The target is a bacterial acyl carrier protein: MSVNLETVARQKLAAVLTSPVEIGLLDADANMRDAYGLTSLNKILFITSLCQEAGINLTGLTEGDLAHMNTLGDVIRILAPLVDAPAVNHLQGA

The starting antibody Fv, with its heavy (HC) and light (LC) chains each numbered sequentially, is: VH: EVQLVESGAEVKKPGSSVKVSCKASGYTFSNYEMHWVRQAPGQGLEWMGGIVPIAGTTYYAQKFQGRVTITADESTSTAYMELSSLRSEDTAVYYCARTISSVYDLSEVWGQGTTVTVSS VL: QSALTQPASVSGSLGQSVTISCTGTSSIILLGDGVSWYQQHPGKAPNLMIYEDKRPSGVSNRFSGSKSGNTASLTISGLQAEDEADYYCSSPSLLSGLVFGGGTKLTVL

Computed backbone of the complex, before any changes:
């Protein structure tokens, strides 16, 4: 499956923010809580919707993975290996 | 003063739908998410879903996916929750809650609750 | 059964301290610096007392929240009669969105 993970991630992040932002202007290196007001709940909802769109199985994520997702770049870096995993490409996350 | 005022109590038959309104005042409606939480008699709290008003993005708990619709009307500062295909176990108090904002403040405001009774 | 485990009840005497625990089961990992804690008096809406380790404006400094490992704690010091209520924790979950614990009834003796 060929998915532009960065484009989908930008779209899903913008969709949970309370301020309008163009997806191309999201700073991939900015701390999402500090720059965009992302709460822990928003972060979970963002990651869940992103994984569903990208076909990533949520059960492949650890507590350490979630704790290290502080920037949009972190999210893309951590999820990218999971997009290409053959067994998880057919699974539906909750 | 920040206030959320919900619509009045409802008695419904199984198989019907209910739509609860939540009128907000005292703050900028689009700056905060609105969430819906229910509580069956003698039971704990159960999250149903929420909405980000400025983007129109909705969230639904998996248990309610397909039965609940959450909307917002910014022009009237009112959020709505509609639950369809009602069953007796949907008897509960339904709360709207304006959640905290890490940008604006850590205060959370709840409506007074709307009692929905589902009986034949 | 809730993915967040709380004791069904706790009690303490006026002026003393109590701690209420909230532990994530194997299906939930507590994120951030804790959980949200709600106080609910009978017939009333819940009231947010603690967001993670932070206290919302207007909440008494007798209330504090912390987390260690996958267990969060609400500590109430200097117990007063009006602290008698139900207390709920809540936390985001990847599989369930927002989850509430089953609640703890606090009795003030």
């Amino acid at each position: 499956m060929s998915v532009n993970l960065e484009t989908v991630a930008r779209q899903k992040l913008a969709a949970v923010l309370t301020s309008p932002v163009e997806i191309g202007l999201l700073d991939a290196d900015a701390n999402m809580r500090d720059a965009y007001g992302l709460t822990s709940l928003n972060k979970i909802l963002f990651i869940t919707s992103l994984c569903q769109e990208a076909g990533i199985n949520l059960t492949g994520l650890t507590e350490g993975d979630l704790a290290h997702m502080n920037t949009l770049g972190d999210v893309i870096r951590i999820l990218a290996p999971l997009v290409d995993a053959p067994a998880v490409n057919h699974l539906q996350g909750a | 003063e920040v206030q959320l005022v919900e619509s009045g109590a409802e008695v419904k038959k199984p198989g019907s739908s209910v739509k609860v309104s939540c009128k907000a005042s005292g703050y900028t409606f689009s700056n905060y998410e609105m969430h819906w939480v229910r509580q069956a008699p003698g039971q704990g709290l159960e999250w149903m879903g929420g909405i980000v008003p400025i983007a129109g993005t909705t969230y639904y708990a998996q248990k309610f996916q397909g039965r609940v619709t959450i909307t917002a009307d910014e022009s009237t500062s009112t959020a709505y929750m509609e639950l369809s295909s009602l069953r007796s176990e949907d008897t509960a108090v339904y709360y709207c809650a304006r959640t905290i904002s890490s940008v604006y403040d850590l205060s959370e405001v709840w409506g007074q609750g709307t009692t929905v009774t589902v009986s034949s | 059964q809730s993915a967040l485990t709380q004791p069904a009840s706790v009690s303490g005497s006026l002026g003393q301290s109590v701690t209420i625990s909230c532990t994530g089961t194997s299906s939930i990992i507590l994120l951030g610096d804790g959980v949200s804690w709600y106080q609910q008096h009978p017939g009333k809406a819940p009231n947010l007392m603690i967001y993670e380790d932070k206290r919302p404006s207007g909440v008494s400094n007798r209330f504090s929240g912390s987390k260690s490992g996958n267990t969060a704690s609400l500590t109430i010091s200097g117990l007063q009669a009006e602290d008698e209520a139900d207390y709920y924790c809540s936390s985001p979950s990847l599989l369930s969105g927002l989850v509430f614990g089953g609640g703890t009834k606090l009795t003030v003796l």

All structures and binding outcomes here are computational estimates, and none has been measured.

After LC Leu30→Lys, the binder is predicted to show parity in affinity with the starting design, which remains the running best. In CDR-L1, the leucine has no lasting contact with the target, whereas the lysine lies against target Glu63 and forms a salt bridge with it. Neighbouring LC Ile29 loses its contact with that glutamate, so one interaction may simply replace another.

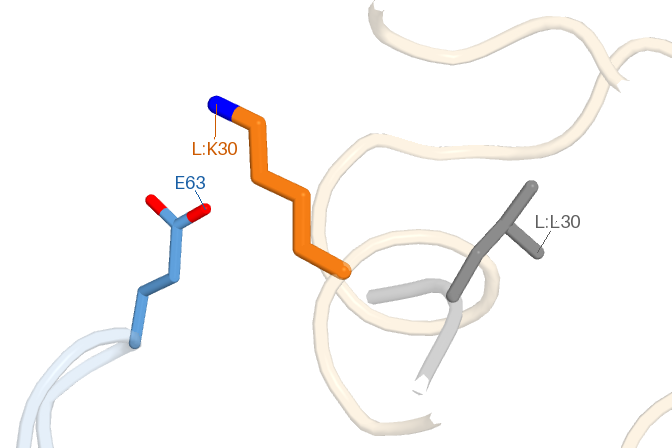
LC Leu30→Lys beside target Glu63, with the old side chain in gray, the new one in orange and the target in blue. The close-ups each come from a single predicted structure, whose polar contacts are dashed; only those that persist from model to model count as bonds in the text.

For the LC Pro92→Thr mutant, the computed verdict is inconsequential. This CDR-L3 proline rests against target Ser40, Leu41 and Ile44, all in helical structure. Threonine keeps Ser40 and Leu41 but lets go of Ile44, which suggests that a side chain of similar size covers enough of the patch. Proline stays.

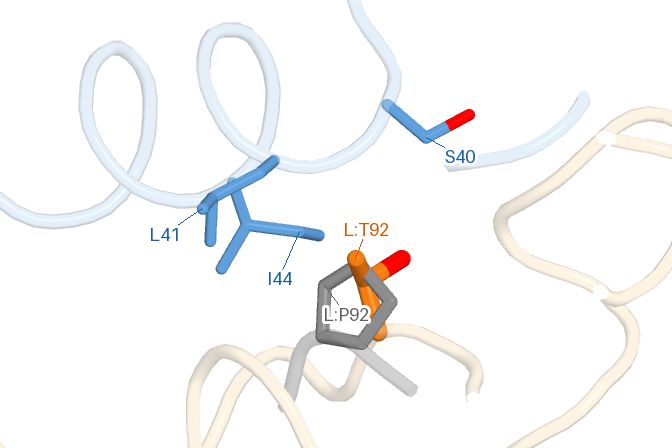
LC Pro92→Thr with target Ser40, Leu41 and Ile44.

As for LC Leu94→Thr, the binder is expected to bind about as well as before. The CDR-L3 leucine meets a hydrophobic cluster of target Ile44, Leu61 and Leu66, while the shorter, more polar threonine reaches only Ile44. The contacts with the target leucines apparently add little, and the running best is unchanged.

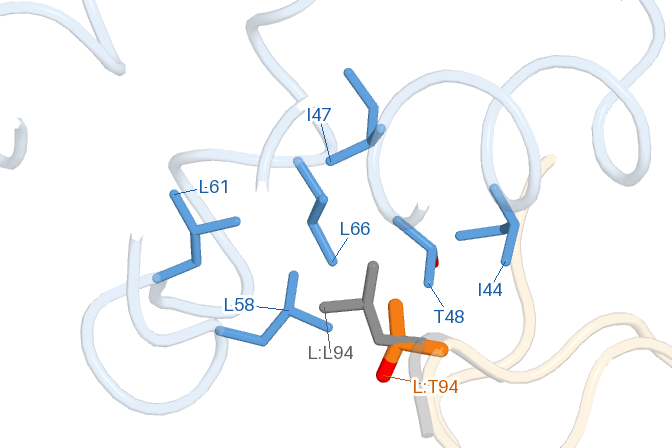
LC Leu94→Thr among target residues including Ile44, Leu61 and Leu66.

The binder carrying LC Leu98→Phe underperforms the running best in predicted binding. In CDR-L3, leucine only grazes target Leu41; phenylalanine presses against it, and LC Leu31 gains contact with target Ala67. These added contacts do not explain the loss. The rigid ring may be awkward to accommodate here, and the change is dropped.

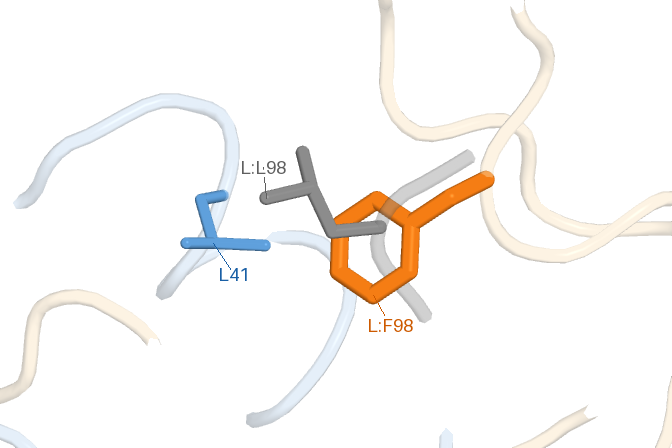
LC Leu98→Phe next to target Leu41.

After LC Leu94→Trp, modelled affinity is level with that of the running best. The large indole keeps the leucine's contacts with target Ile44, Leu61 and Leu66 and extends to target Ile47, Leu58 and Glu63. Since neither threonine nor tryptophan shifts the outcome, this position seems tolerant of size, and covering more surface brings no evident reward. Leucine is retained.

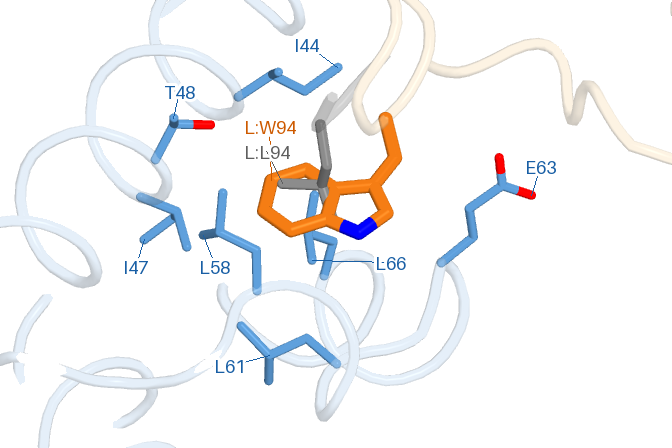
LC Leu94→Trp among target residues including Ile44, Ile47, Leu58, Leu61, Glu63 and Leu66.

The HC Ile100→Trp mutant is judged inconsequential for predicted binding. Isoleucine at this CDR-H3 position has no consistent partner in the target, and even tryptophan only brushes target Thr39. Elsewhere, LC Leu94 picks up target Leu58, while HC Ser102 loses its hydrogen bond to the backbone of target Gly37. The extra bulk seems to find little to rest on and is not kept.

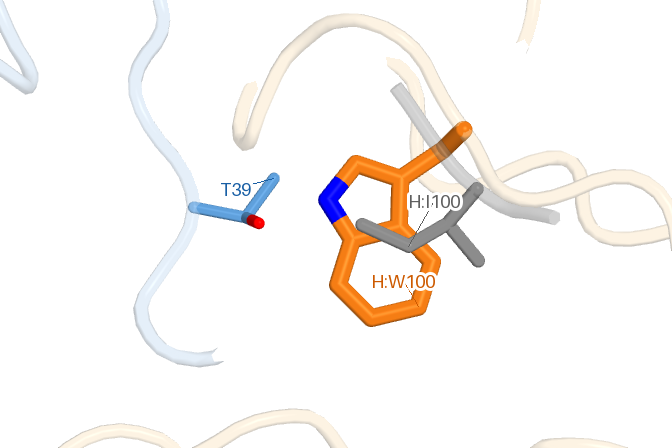
HC Ile100→Trp near target Thr39.

As for HC Ile54→Arg, the binder ends up binding far better in the prediction, and this mutant becomes the running best. The CDR-H2 isoleucine lies against Thr18 and Pro20 in a target loop; arginine keeps only Pro20. The gains appear elsewhere: HC Tyr59 hydrogen-bonds to the backbone of target Leu45, HC Ile100 meets target Thr39, and HC Val103 meets target Arg33. The bond from HC Ser102 to the backbone of target Gly37 is lost.

Arginine's own contacts do not account for so large an effect. One possibility is that a flexible, charged side chain in place of a branched, hydrophobic one lets the heavy chain settle differently on the target.

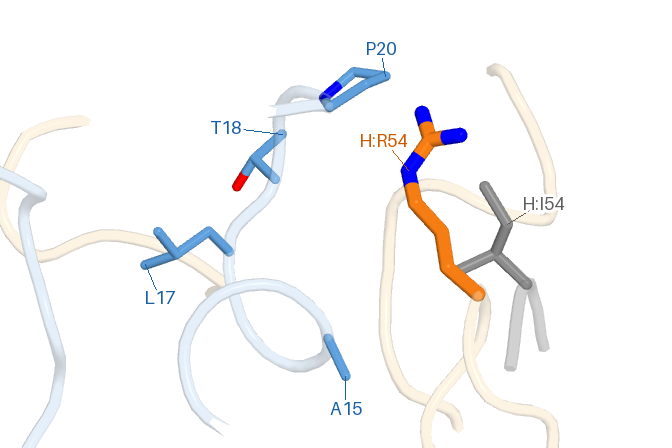
HC Ile54→Arg with target Ala15, Leu17, Thr18 and Pro20, the old binder superimposed on the new pose.

After HC Ser101→Gly, the binder is expected to equal the new running best in affinity. The CDR-H3 serine hydrogen-bonds to target Thr18. Glycine has no hydroxyl to offer and only skims target Thr18, Gly37, Thr39 and Asn42. The bond may be worth little because water can satisfy the same groups. Serine stays.

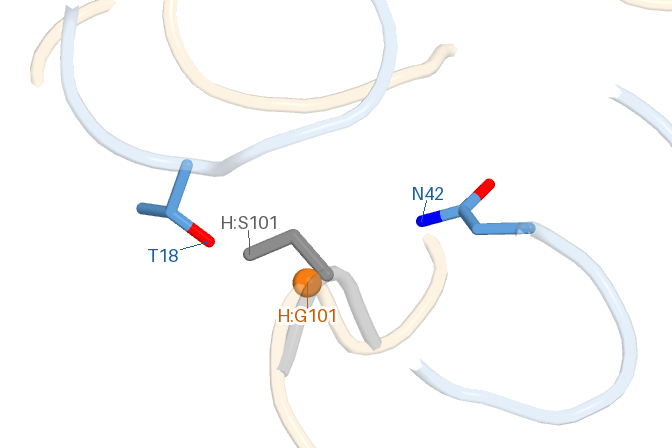
HC Ser101→Gly with target Thr18 and Asn42.

For HC Ser101→Asn, the computed verdict is neutral. Asparagine hydrogen-bonds to target Thr18 through both its side chain and its backbone and also nestles against it, while HC Arg54 gains a bond to the backbone of target Leu17. Taken with the glycine mutant, this suggests that hydrogen bonding at this position has little net value. The change is set aside.

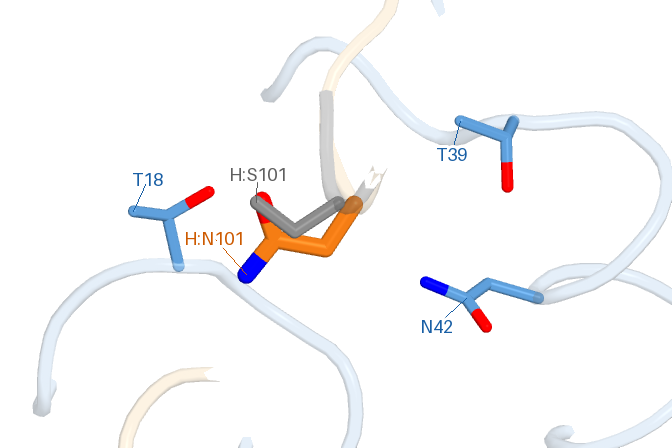
HC Ser101→Asn with target Thr18, Thr39 and Asn42.

As for LC Ser27→Ala, predicted binding ends up about where it was. Serine and alanine alike make only glancing contact with target Glu63 from CDR-L1, so the hydroxyl appears dispensable. A new contact between HC His35 and target Leu41 brings no evident advantage, and the running best stands.

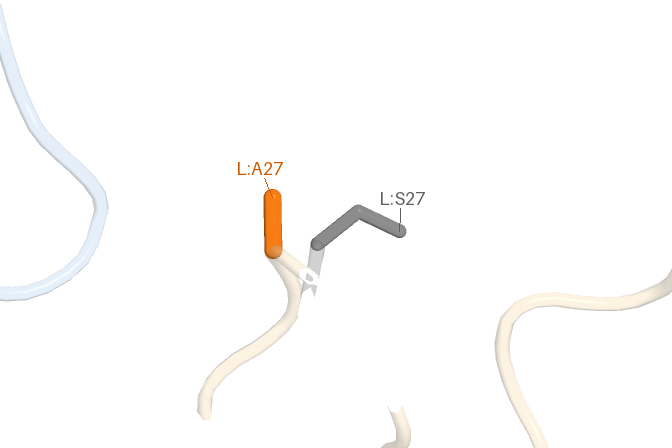
LC Ser27→Ala, with no target residue near enough to be drawn.

The binder carrying LC Asp53→Ala matches the running best in modelled binding and is not adopted. The CDR-L2 aspartate lightly touches target Arg33, whereas alanine has no stable contact. That arginine loses both its salt bridge with LC Glu52 and its closeness to the like-charged LC Lys54, effects that may cancel. Meanwhile, HC Arg54 and Ser101 gain hydrogen bonds to target Leu17 and Thr18, respectively, and LC Leu94 reaches target Leu58.

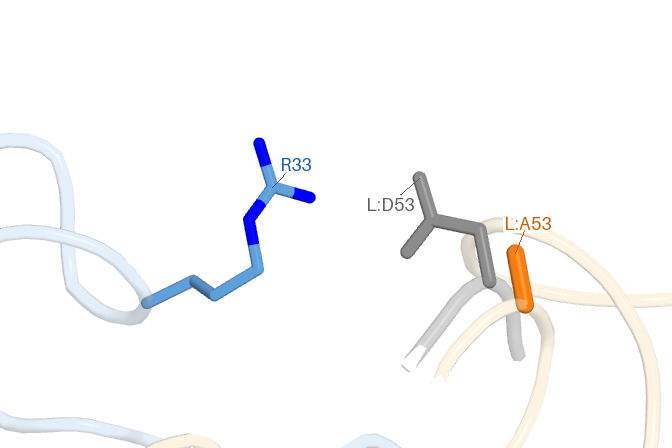
LC Asp53→Ala beside target Arg33.

After LC Ile29→Val, computed affinity is on a par with the running best. Valine is a carbon shorter but preserves this CDR-L1 position's contact with target Glu63, which may be all that is needed. New hydrogen bonds link HC Arg54 to the backbone of target Ala14 and Leu17, and the backbone of LC Gly34 to target Ser40, without apparent benefit. Isoleucine remains.

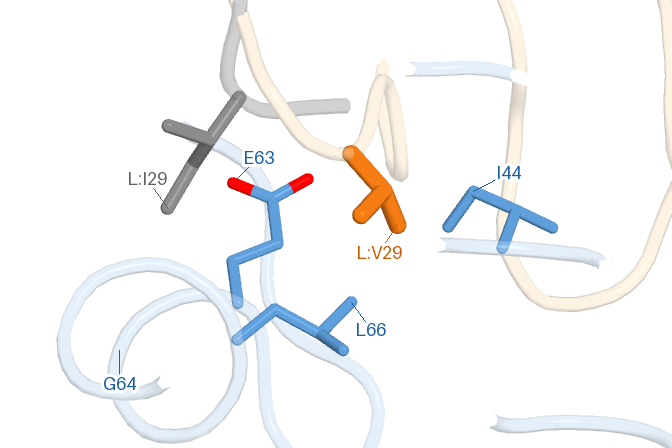
LC Ile29→Val with target Ile44, Glu63, Gly64 and Leu66.

For the HC Glu33→Ile mutant, the predicted verdict is beneficial, and the change joins HC Arg54 in the running best. The CDR-H1 glutamate hydrogen-bonds to target Asn42; isoleucine gives up that bond and sits against target Val16. Other nonpolar contacts form too: HC Trp47 with target Leu45, HC Val52 with target Ala15, and LC Leu98 with target Leu41. HC Tyr59 loses its bond to the backbone of target Leu45.

Burying a carboxylate is costly because it must shed its water. This largely hydrophobic, helical surface probably repays that cost poorly and is better matched by an aliphatic side chain.

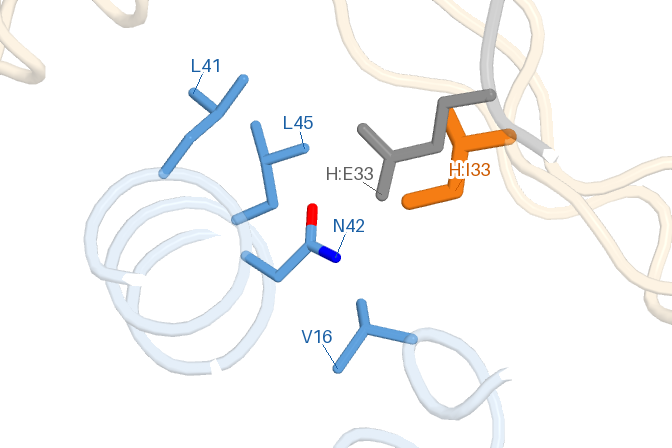
HC Glu33→Ile with target Val16, Leu41, Asn42 and Leu45.

As for HC Asn31→Tyr, the binder is predicted to bind much as before. From CDR-H1, asparagine just reaches target Leu17, Thr18 and Pro20. Tyrosine settles against Pro20, and HC Arg54 gains a hydrogen bond to the backbone of target Leu17. Aromatic rings often pair well with proline, but here the pairing seems to add little, so asparagine stays.

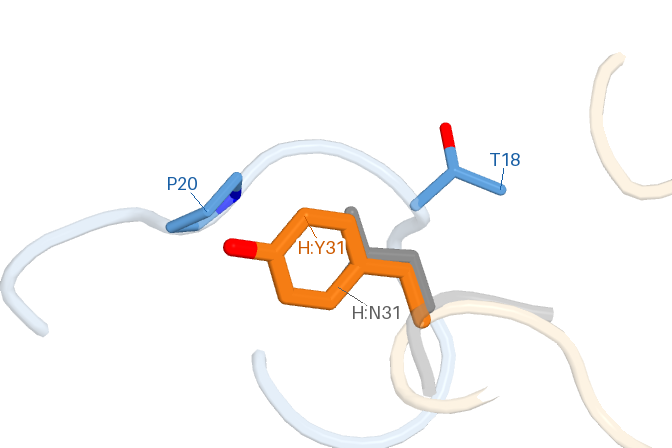
HC Asn31→Tyr near target Thr18 and Pro20.

The binder carrying HC Tyr59→Leu falls short of the running best in predicted binding. The CDR-H2 tyrosine spans target Leu45 and Ser49, while leucine reaches only Leu45. HC Trp47 also loses target Leu45, and LC Leu94 loses target Leu66. New contacts from HC Ile33 to target Leu45 and HC His35 to target Leu41, with a hydrogen bond from LC Ser93 to target Glu63, evidently do not compensate. The broad ring probably fits this helix better, and tyrosine is kept.

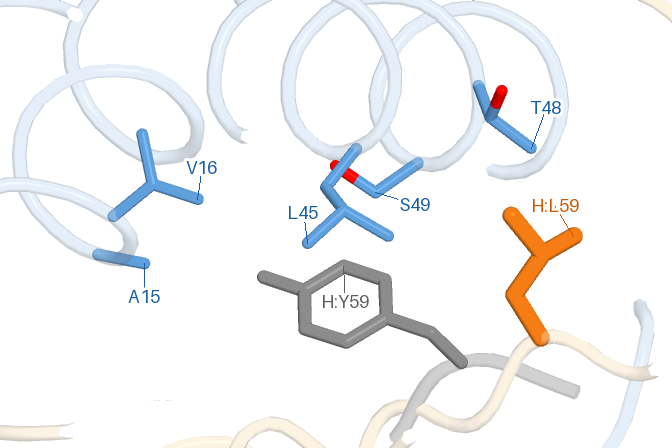
HC Tyr59→Leu with target Ala15, Val16, Leu45, Thr48 and Ser49.

After HC Val52→Asn, the binder shows computed parity in affinity with the running best. The CDR-H2 valine leans on target Ala15, whereas asparagine hydrogen-bonds to that residue's backbone. Alanine offers both a methyl group and polar main-chain atoms, and either way of engaging it seems to serve. Valine is retained.

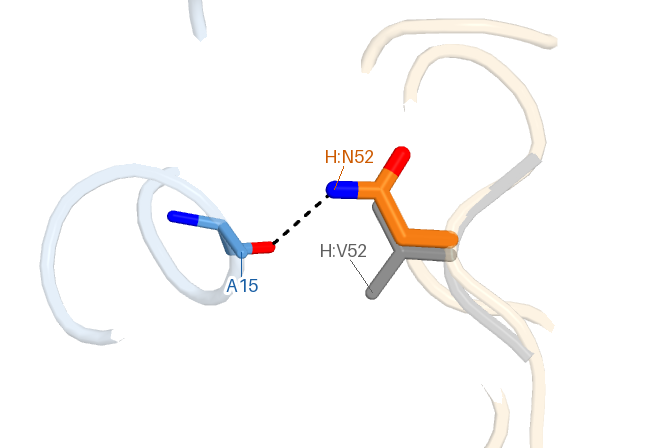
HC Val52→Asn beside target Ala15.

The HC Tyr32→His mutant is predicted to be inconsequential and is not carried forward. Both rings rest on target Thr18 from CDR-H1, and with histidine present, HC Asn31 also closes on that threonine. The smaller ring appears to do the same job as the larger.

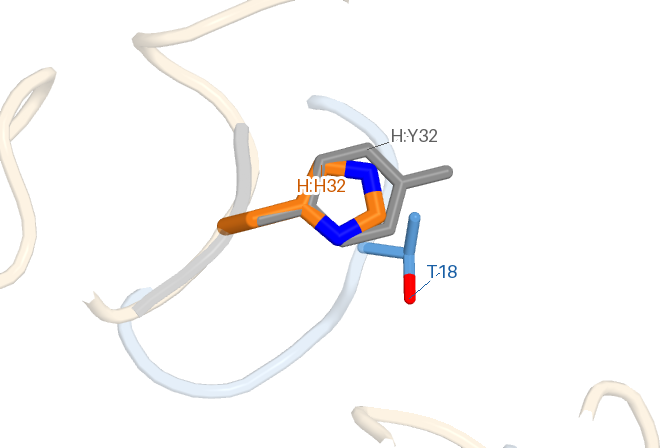
HC Tyr32→His beside target Thr18.

The best design overall carries HC Glu33→Ile + HC Ile54→Arg. It is predicted to bind far better than the start, and its interface is modelled with confidence.

Its sequence is: VH: EVQLVESGAEVKKPGSSVKVSCKASGYTFSNYIMHWVRQAPGQGLEWMGGIVPRAGTTYYAQKFQGRVTITADESTSTAYMELSSLRSEDTAVYYCARTISSVYDLSEVWGQGTTVTVSS VL: QSALTQPASVSGSLGQSVTISCTGTSSIILLGDGVSWYQQHPGKAPNLMIYEDKRPSGVSNRFSGSKSGNTASLTISGLQAEDEADYYCSSPSLLSGLVFGGGTKLTVL

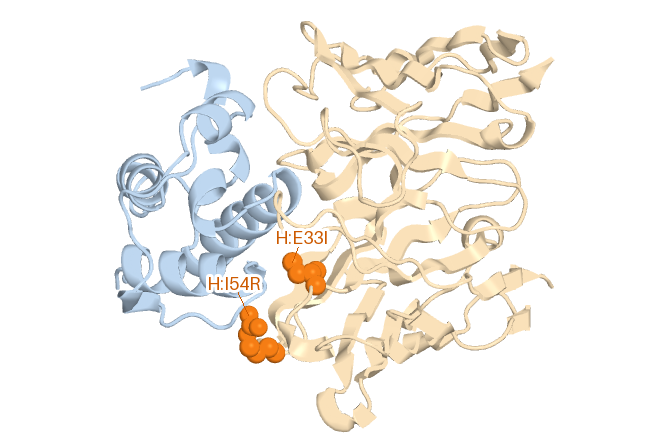
The whole final complex, with the target in pale blue, the binder in pale orange and the side chains that differ from the start as orange spheres.

Against this target, the predictions favor nonpolar side chains over the helical surface formed by target Ala15, Val16, Leu41, Ile44 and Leu45. HC Ile33, Trp47, Val52 and Tyr59 cover it together with LC Pro92, Leu94 and Leu98, and LC Leu95 extends the contact to target Leu58. The clearest preferences there are an aliphatic residue at HC 33, an aromatic ring at HC 59 and leucine over phenylalanine at LC 98. Near the target loop bearing Pro20, arginine at HC 54 is strongly favored over isoleucine, perhaps through its effect on the overall fit.

CDR-H3 holds the stretch from target Arg33 to Thr39 through HC Ile100, Val103 and Tyr104, combining close packing with hydrogen bonds to the target backbone. LC Tyr51 bonds to the backbone of target Ser40, and acidic LC Glu52 pairs with target Arg33. Positions such as LC 94, HC 52 and HC 101 accept quite different side chains, and added hydrogen bonds at HC 101 or a salt bridge at LC 30 bring no predicted gain. The choices the predictions disfavor are glutamate at HC 33, isoleucine at HC 54, leucine in place of the ring at HC 59 and a bulky ring at LC 98.